Our target is VR64_06845, a small protein of the UPF0235 family from Desulfobacterales. The site we are looking at brings together a short strand, two helices and the loops beside them, and our binder is a nanobody of 115 residues.

Here is the target: MFETQFTSDGVTFWVLVQPRASKKEIVGLHQDALKIKLTAPPVEGAANKQCIEVLADALERPKTTLTIIAGLTNRRKQVLVQARHGTMAAAEKEAVRQRLEYMAHPKK

And here is the starting nanobody: QLQLVESGGGLVQAGGSMRLSCAASRNIQFLPVGWHRQAPGKQRELVAKIFSSHTDYADSVKGRFTISRDNTKNTVYLQMNSLKVEDTAVYYCAAGVGPDAPKYWGQGTQVTVSS

Here is the predicted structure of the unmutated complex.
Amino acid sequence: MFETQFTSDGVTFWVLVQPRASKKEIVGLHQDALKIKLTAPPVEGAANKQCIEVLADALERPKTTLTIIAGLTNRRKQVLVQARHGTMAAAEKEAVRQRLEYMAHPKK
Amino acid sequence: QLQLVESGGGLVQAGGSMRLSCAASRNIQFLPVGWHRQAPGKQRELVAKIFSSHTDYADSVKGRFTISRDNTKNTVYLQMNSLKVEDTAVYYCAAGVGPDAPKYWGQGTQVTVSS
């Protein structure tokens, strides 16, 4: 089951990264994580940078509002989404959660 | 901010084919994009949607309509085959996710199917 969490800093969720894919793709839910295919090689930094780029585009947010807070060297990574300025309001957290749910379950 | 411009509508005989285009002002590769239509006196309805590699269709158009995307042109297409008079409507391109509806909408293009 896909899980997002509201924290004091923003919204967190898990991704599962598949590097060296033929194209960039948001696949959907894989167990409890959002599966993402990347074209970047599986070297530290490259896949992480591309992961943030894809997620930022999909969430329509600046890359600087997204941070990988766990799993920097692991295919399974935890991402934090923060507000551009100050504390993320409850309505903004819910909007981010709704967008993430759509990405995990695009047929709904 | 995102601008969407539909084109390709017009008059077509029943049984014919038509392709609609939705040109976006920026990359839409990772946004959900859909085609909606509104016939006179009716509510706007979702016809087809595409997100990443996933597509979905209204039952009334399955097998006849195909949605596709060309990311190099920032364009989404709706190929409409075996058109029926019931397909007559204004067709709208829509993108993104809002609270109750897609976040961005085009101006619409008229499709008229004559018998």

Residues are numbered sequentially along each chain, not by an antibody scheme. Every complex here is modelled, and every binding outcome is a prediction from those models, not a measurement. Each mutant is built on the best design so far, the incumbent, and compared with it.

## P32V

We begin in CDR1 with P32V, replacing a proline that rests against target Y102. The model says this greatly strengthens the interface. Valine still meets Y102, but its neighbours adjust: binder Q29 gains a hydrogen bond to the backbone of target K24, binder F30 reaches target E25 and D57, and binder L31 leaves target E60. Removing proline's rigid ring probably lets the loop settle better. This mutant becomes the incumbent.

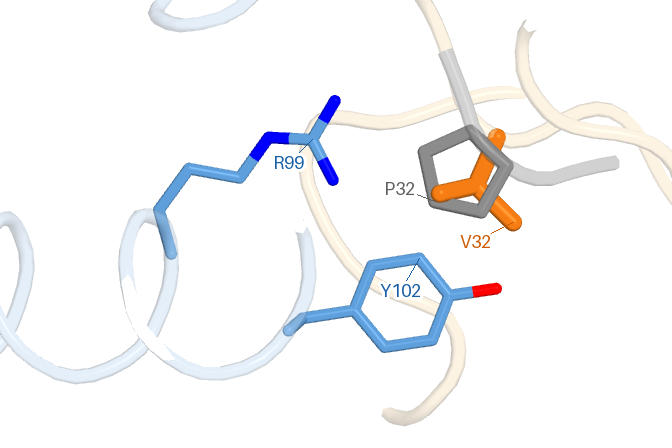
P32V beside target R99 and Y102, with the old side chain in gray, the new one in orange and target residues in blue. Dashes in these pictures mark polar contacts in a single prediction; only those that persist from model to model count as bonds in the text.

## V97W

In CDR3, V97W enlarges a valine that touches target R99 and hydrogen-bonds to it through the backbone. All told, the mutant is predicted to bind more weakly. Tryptophan contacts target E60, R99 and Y102, but E60 loses its salt bridge with binder R26 and its hydrogen bond with binder Y104, and binder P99 leaves Y102. In this loop, the ring seems to displace useful neighbours. We keep valine.

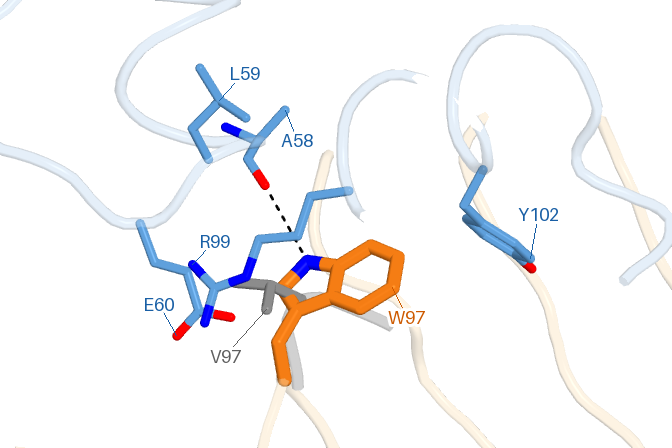
V97W with target A58, L59, E60, R99 and Y102.

## P99D

Binder P99 lies against target Y102, and P99D makes it an aspartate. Introduced into the incumbent, this mutation is predicted to impair binding severely. The model finds no reliable placement for the nanobody. Plausibly, a charged group is a poor partner for the aromatic ring, and the loop misses proline's stiffness. Proline stays.

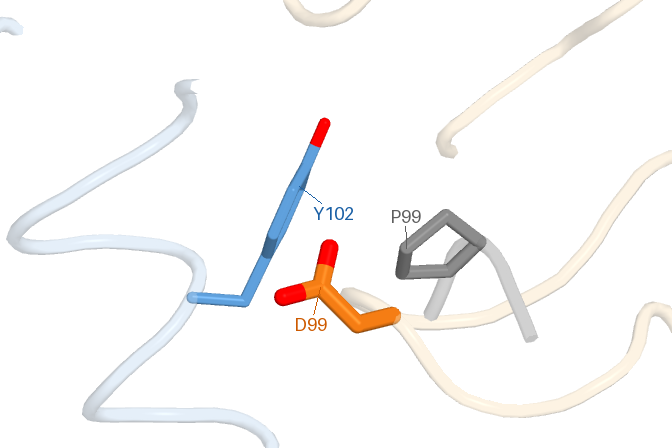
P99D beside target Y102, overlaid on the incumbent's pose.

## L31Y and V97L

Now a pair: L31Y changes a leucine that only grazes target D57 and R99, and V97L lengthens the valine against R99. This mutant is expected to bind worse. Both new side chains reach target E60, and binder K103 forms a salt bridge with it, but binder Q29 and F30 let go of target K24. That trade may be unfavourable, though we cannot separate the mutations. Neither is kept.

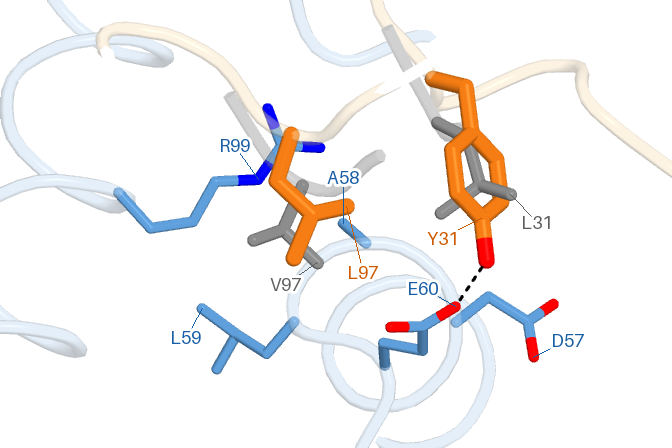
L31Y and V97L with target D57, A58, L59, E60 and R99.

## F30M

Binder F30 nestles among target K24, E25, I26, V54, D57 and A58, with its backbone bonded to target R99. F30M swaps its ring for a flexible chain. According to the model, the interface weakens drastically, and no dependable pose emerges. Methionine is hydrophobic too, so the broad, rigid shape of phenylalanine probably matters between strand and helix. The incumbent stands.

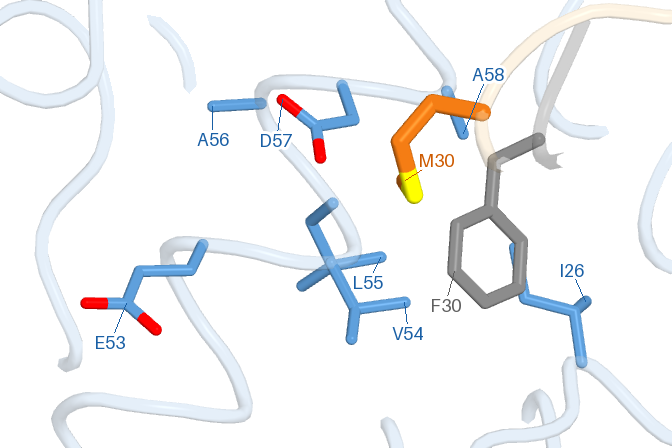
F30M overlaid on the incumbent's pose, near target I26, V54, D57 and A58.

## V32Q

V32Q puts glutamine in place of the valine touching target Y102. Overall, the mutant is predicted to bind far more weakly, and its position on the target is uncertain. Having seen proline, valine and glutamine here, we can infer a preference for something compact and nonpolar without proline's backbone constraint. We stay with valine.

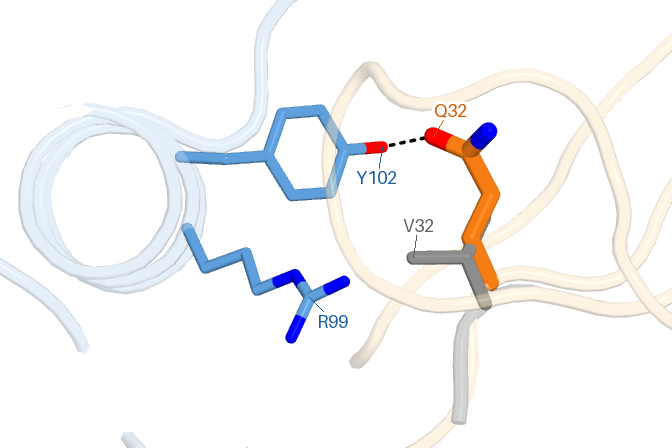
V32Q beside target R99 and Y102.

## F30I and V97W

Here F30I replaces the ring between target I26 and V54, while V97W replaces the valine against target R99. Together, they sharply impair predicted binding, leaving no trustworthy complex to inspect. V97W alone did less harm, which suggests that losing the phenylalanine adds to the cost. We discard the pair.

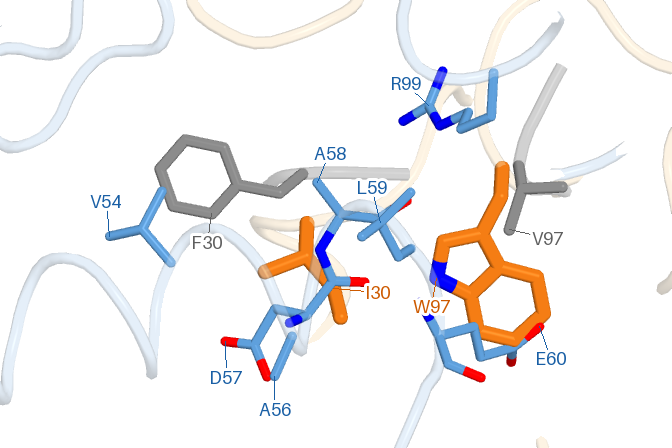
F30I and V97W overlaid on the incumbent's pose, near target V54, A58, E60 and R99.

## S52G

Over in CDR2, S52G removes the side chain of a serine that hydrogen-bonds to the backbone of target I26. The mutant is predicted to bind much worse, and the model cannot settle on a pose. Glycine has no hydroxyl and loosens the backbone, and either could undo the hold on the strand. Serine stays.

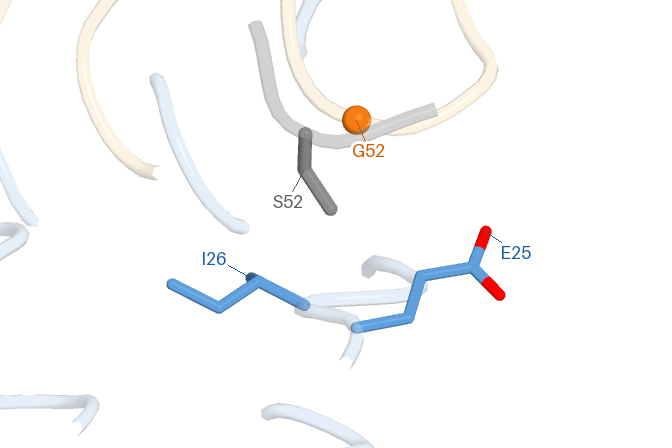
S52G beside target E25 and I26.

## G98L

G98L adds a side chain to a CDR3 glycine that only brushes target R99. The model says this strengthens the interface. Leucine now leans on target Y102, and binder L31 regains contact with target E60. Covering more of the tyrosine with a nonpolar group is the likely benefit. G98L joins P32V in the incumbent.

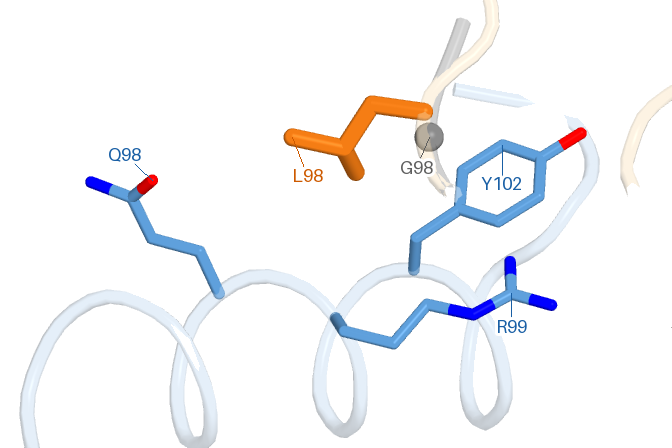
G98L with target Q98, R99 and Y102.

## V97W on the new incumbent

We return to V97W, where the valine still touches target R99 and bonds to it through the backbone. All told, this mutant is predicted to bind more strongly. Tryptophan keeps that bond, settles among target L59, A95, V96 and R99, and hydrogen-bonds to target E60. A few contacts elsewhere go, but binder R26 and Y104 hold on to E60.

Notice that only G98L separates this mutant from the earlier V97W mutant. Leucine next door probably shapes the loop so that the ring points between the helices. We carry V97W forward.

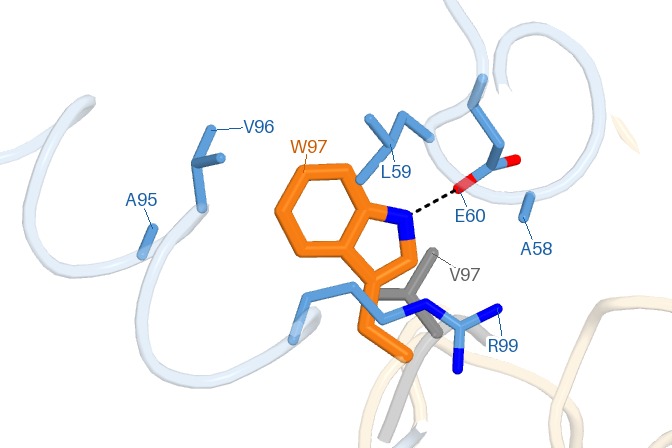
V97W among target L59, E60, A95, V96 and R99.

## S53Y

Binder S53 touches and hydrogen-bonds to target E25, and S53Y makes it a tyrosine. In this binder, the mutation is expected to impair binding badly. The ring lies against target E25 and V27, but the hydrogen bond is gone, presumably because the hydroxyl now sits too far out. We keep serine.

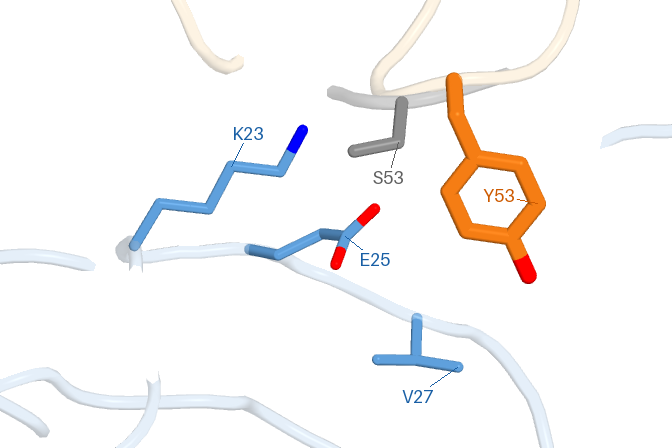
S53Y with target K23, E25 and V27.

## S53N and L98F

S53N changes that same partner of target E25, and L98F changes the leucine on target Y102. The mutant is predicted to bind about as well. Asparagine preserves the bond to E25, and phenylalanine spreads over target Q98, R99 and Y102. Meanwhile, binder W97 loses target V96, and binder K49 loses its bond to the backbone of target K108. Both mutations may be tolerated, or their effects may cancel. The incumbent stands.

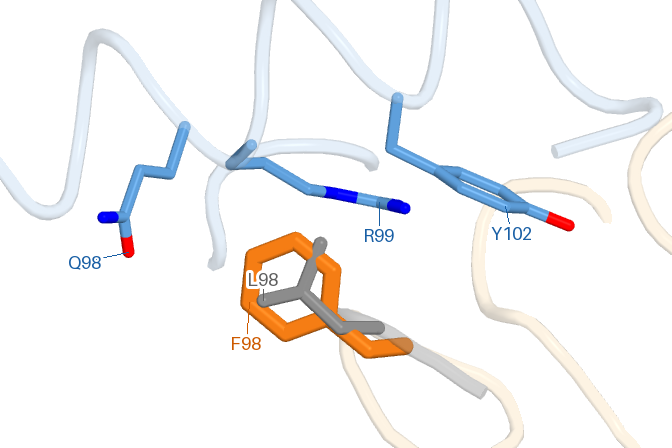
L98F with target Q98, R99 and Y102.

## R26K

R26K alters a CDR1 arginine that forms a salt bridge with target E60. The model says the interface is about as strong as before. Lysine makes no lasting contact, so the bridge appears dispensable, perhaps because E60 has other partners. Arginine remains.

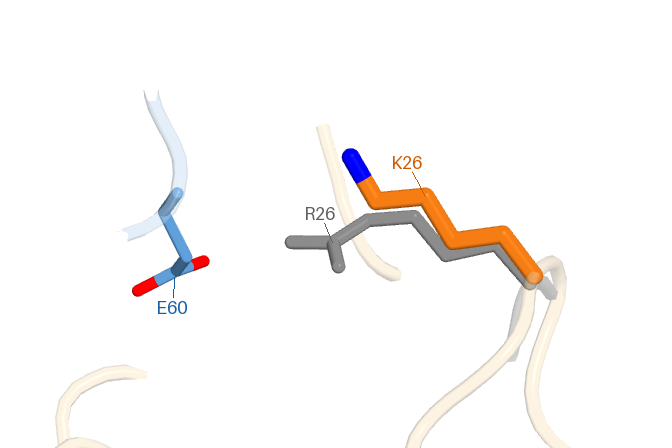
R26K near target E60.

## F30I and L98I

F30I replaces the ring spanning target I26, V54 and A58, and L98I reshapes the side chain on target Y102. Taken together, predicted binding is far weaker, with no credible pose. Either mutation could contribute, though every mutant lacking binder F30 has fared very poorly. Neither goes forward.

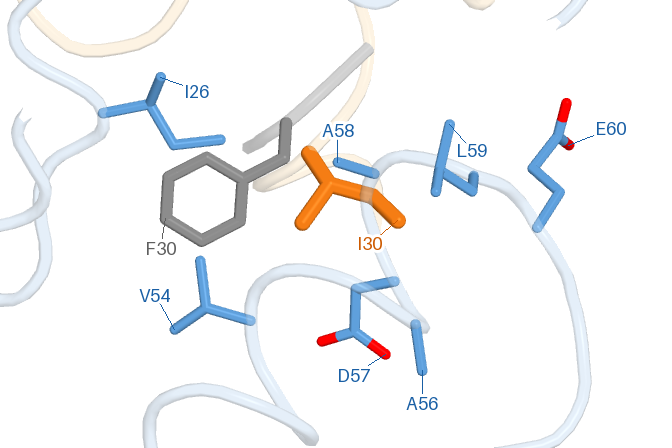
F30I overlaid on the incumbent's pose, near target I26, V54 and A58.

## H54I

Binder H54 hydrogen-bonds to the backbone of target V27 and rests on target P106. H54I makes it nonpolar. Introduced here, the mutation greatly impairs predicted binding. Isoleucine only skims target P106, K107 and K108, while binder S52 and S53 lose their close fit against the strand. Without the polar anchor, CDR2 probably sits less snugly. Histidine stays.

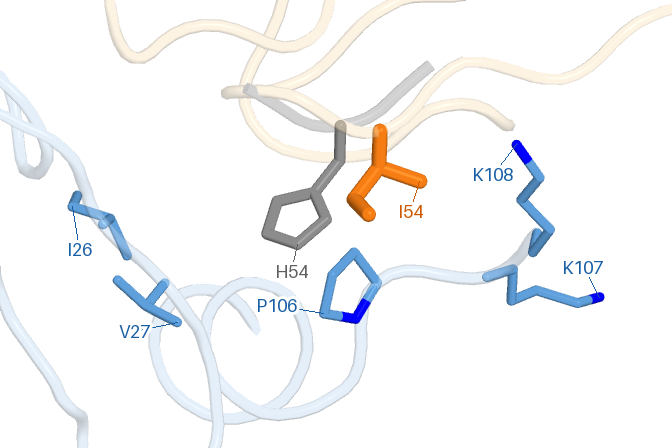
H54I with target I26, V27, P106, K107 and K108.

## L31N

L31N puts an amide where leucine lies against target E60. This mutant is expected to bind much worse. Asparagine does hydrogen-bond to E60, but binder W97 loses target L59, binder F51 loses target P106, and binder K49 loses target K108. The new bond apparently cannot repay the disturbed packing. We keep leucine.

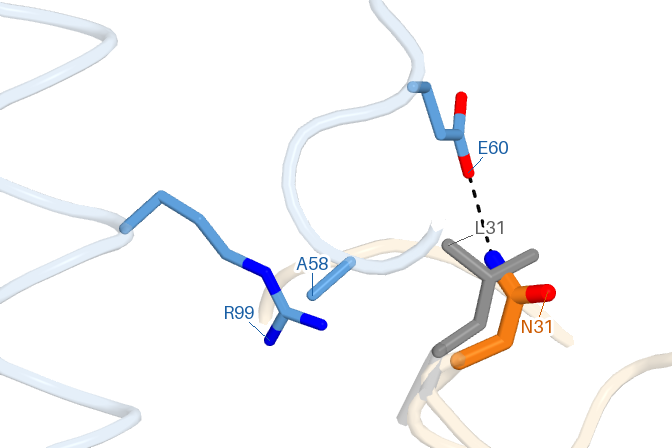
L31N with target A58, E60 and R99.

## H54N

H54N offers a polar replacement for the histidine that meets target V27 and P106. The model says it weakens the interface. Asparagine keeps touching P106, which may be why it costs less than isoleucine, but it also misses the V27 backbone, and packing along the strand again loosens. Polarity alone seems insufficient without histidine's reach and shape. The incumbent stands.

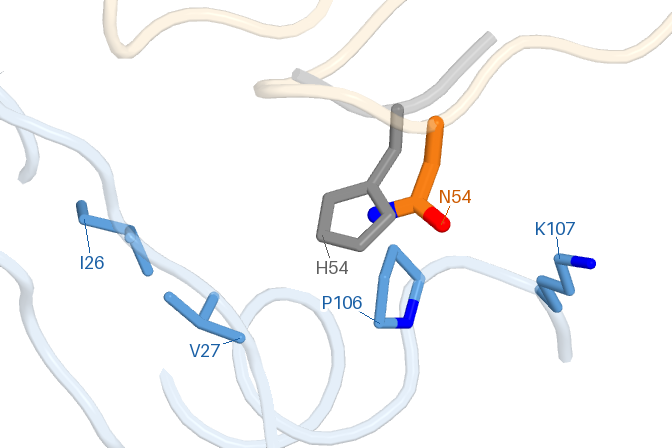
H54N with target I26, V27, P106 and K107.

## I28V and T55I

I28V in CDR1 and T55I in CDR2 change residues with no persistent contact with the target. All told, the mutant is predicted to bind more strongly. Neither new residue engages the target either. Binder H54 gains a bond to the backbone of target I26, and binder K49 loses its bond to target K108. These contacts do not clearly explain the gain, and we cannot credit either mutation alone. Both are kept.

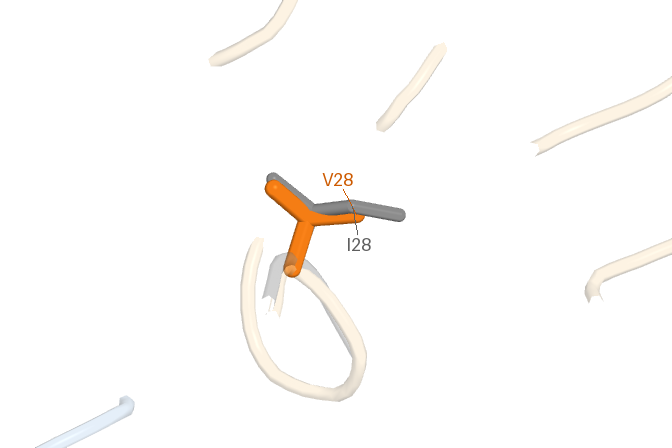
I28V, with no target residue near enough to be drawn.

## What this target wants

Our best design carries I28V, P32V, T55I, V97W and G98L. Its complex is modelled with confidence, and it is predicted to bind far better than the start.

Here is its sequence: QLQLVESGGGLVQAGGSMRLSCAASRNVQFLVVGWHRQAPGKQRELVAKIFSSHIDYADSVKGRFTISRDNTKNTVYLQMNSLKVEDTAVYYCAAGWLPDAPKYWGQGTQVTVSS

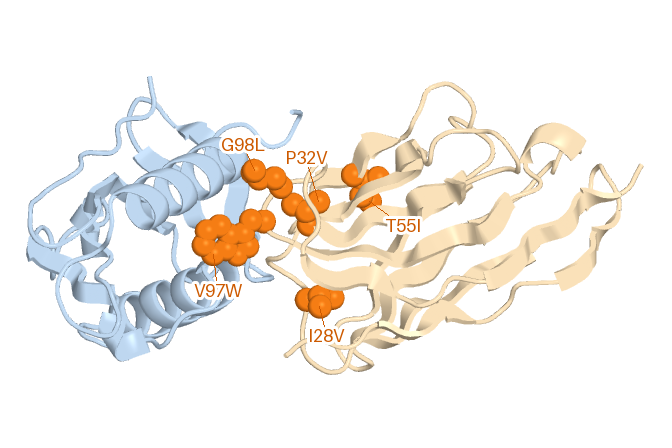
The final complex, with the target in pale blue, the binder in pale orange and side chains that differ from the start as orange spheres.

So what do the predictions favor? In CDR1, they favor phenylalanine at binder position 30, bridging target I26, V54 and A58. Beside it, they prefer leucine at 31 against target E60 and a compact valine at 32 against target Y102.

In CDR2, they favor side chains sized to hydrogen-bond with the target's strand: serine at 52, serine or perhaps asparagine at 53, and histidine at 54. Binder F51 adds packing against target I26, Y102, M103 and P106, though no mutant tests it.

In CDR3, they favor leucine, or perhaps phenylalanine, at 98 and proline at 99 to cover target Y102. Tryptophan at 97 fits between the helices, helping with leucine at 98 but hurting with glycine there.

The predictions argue against putting polar side chains at binder positions 31, 32 and 99, removing the ring at 30, or giving up the hydrogen bonds of CDR2. Nor do they reliably reward extra bonds to target E60. Above all, they favor close nonpolar packing on the helices, together with well-placed hydrogen bonds along the strand.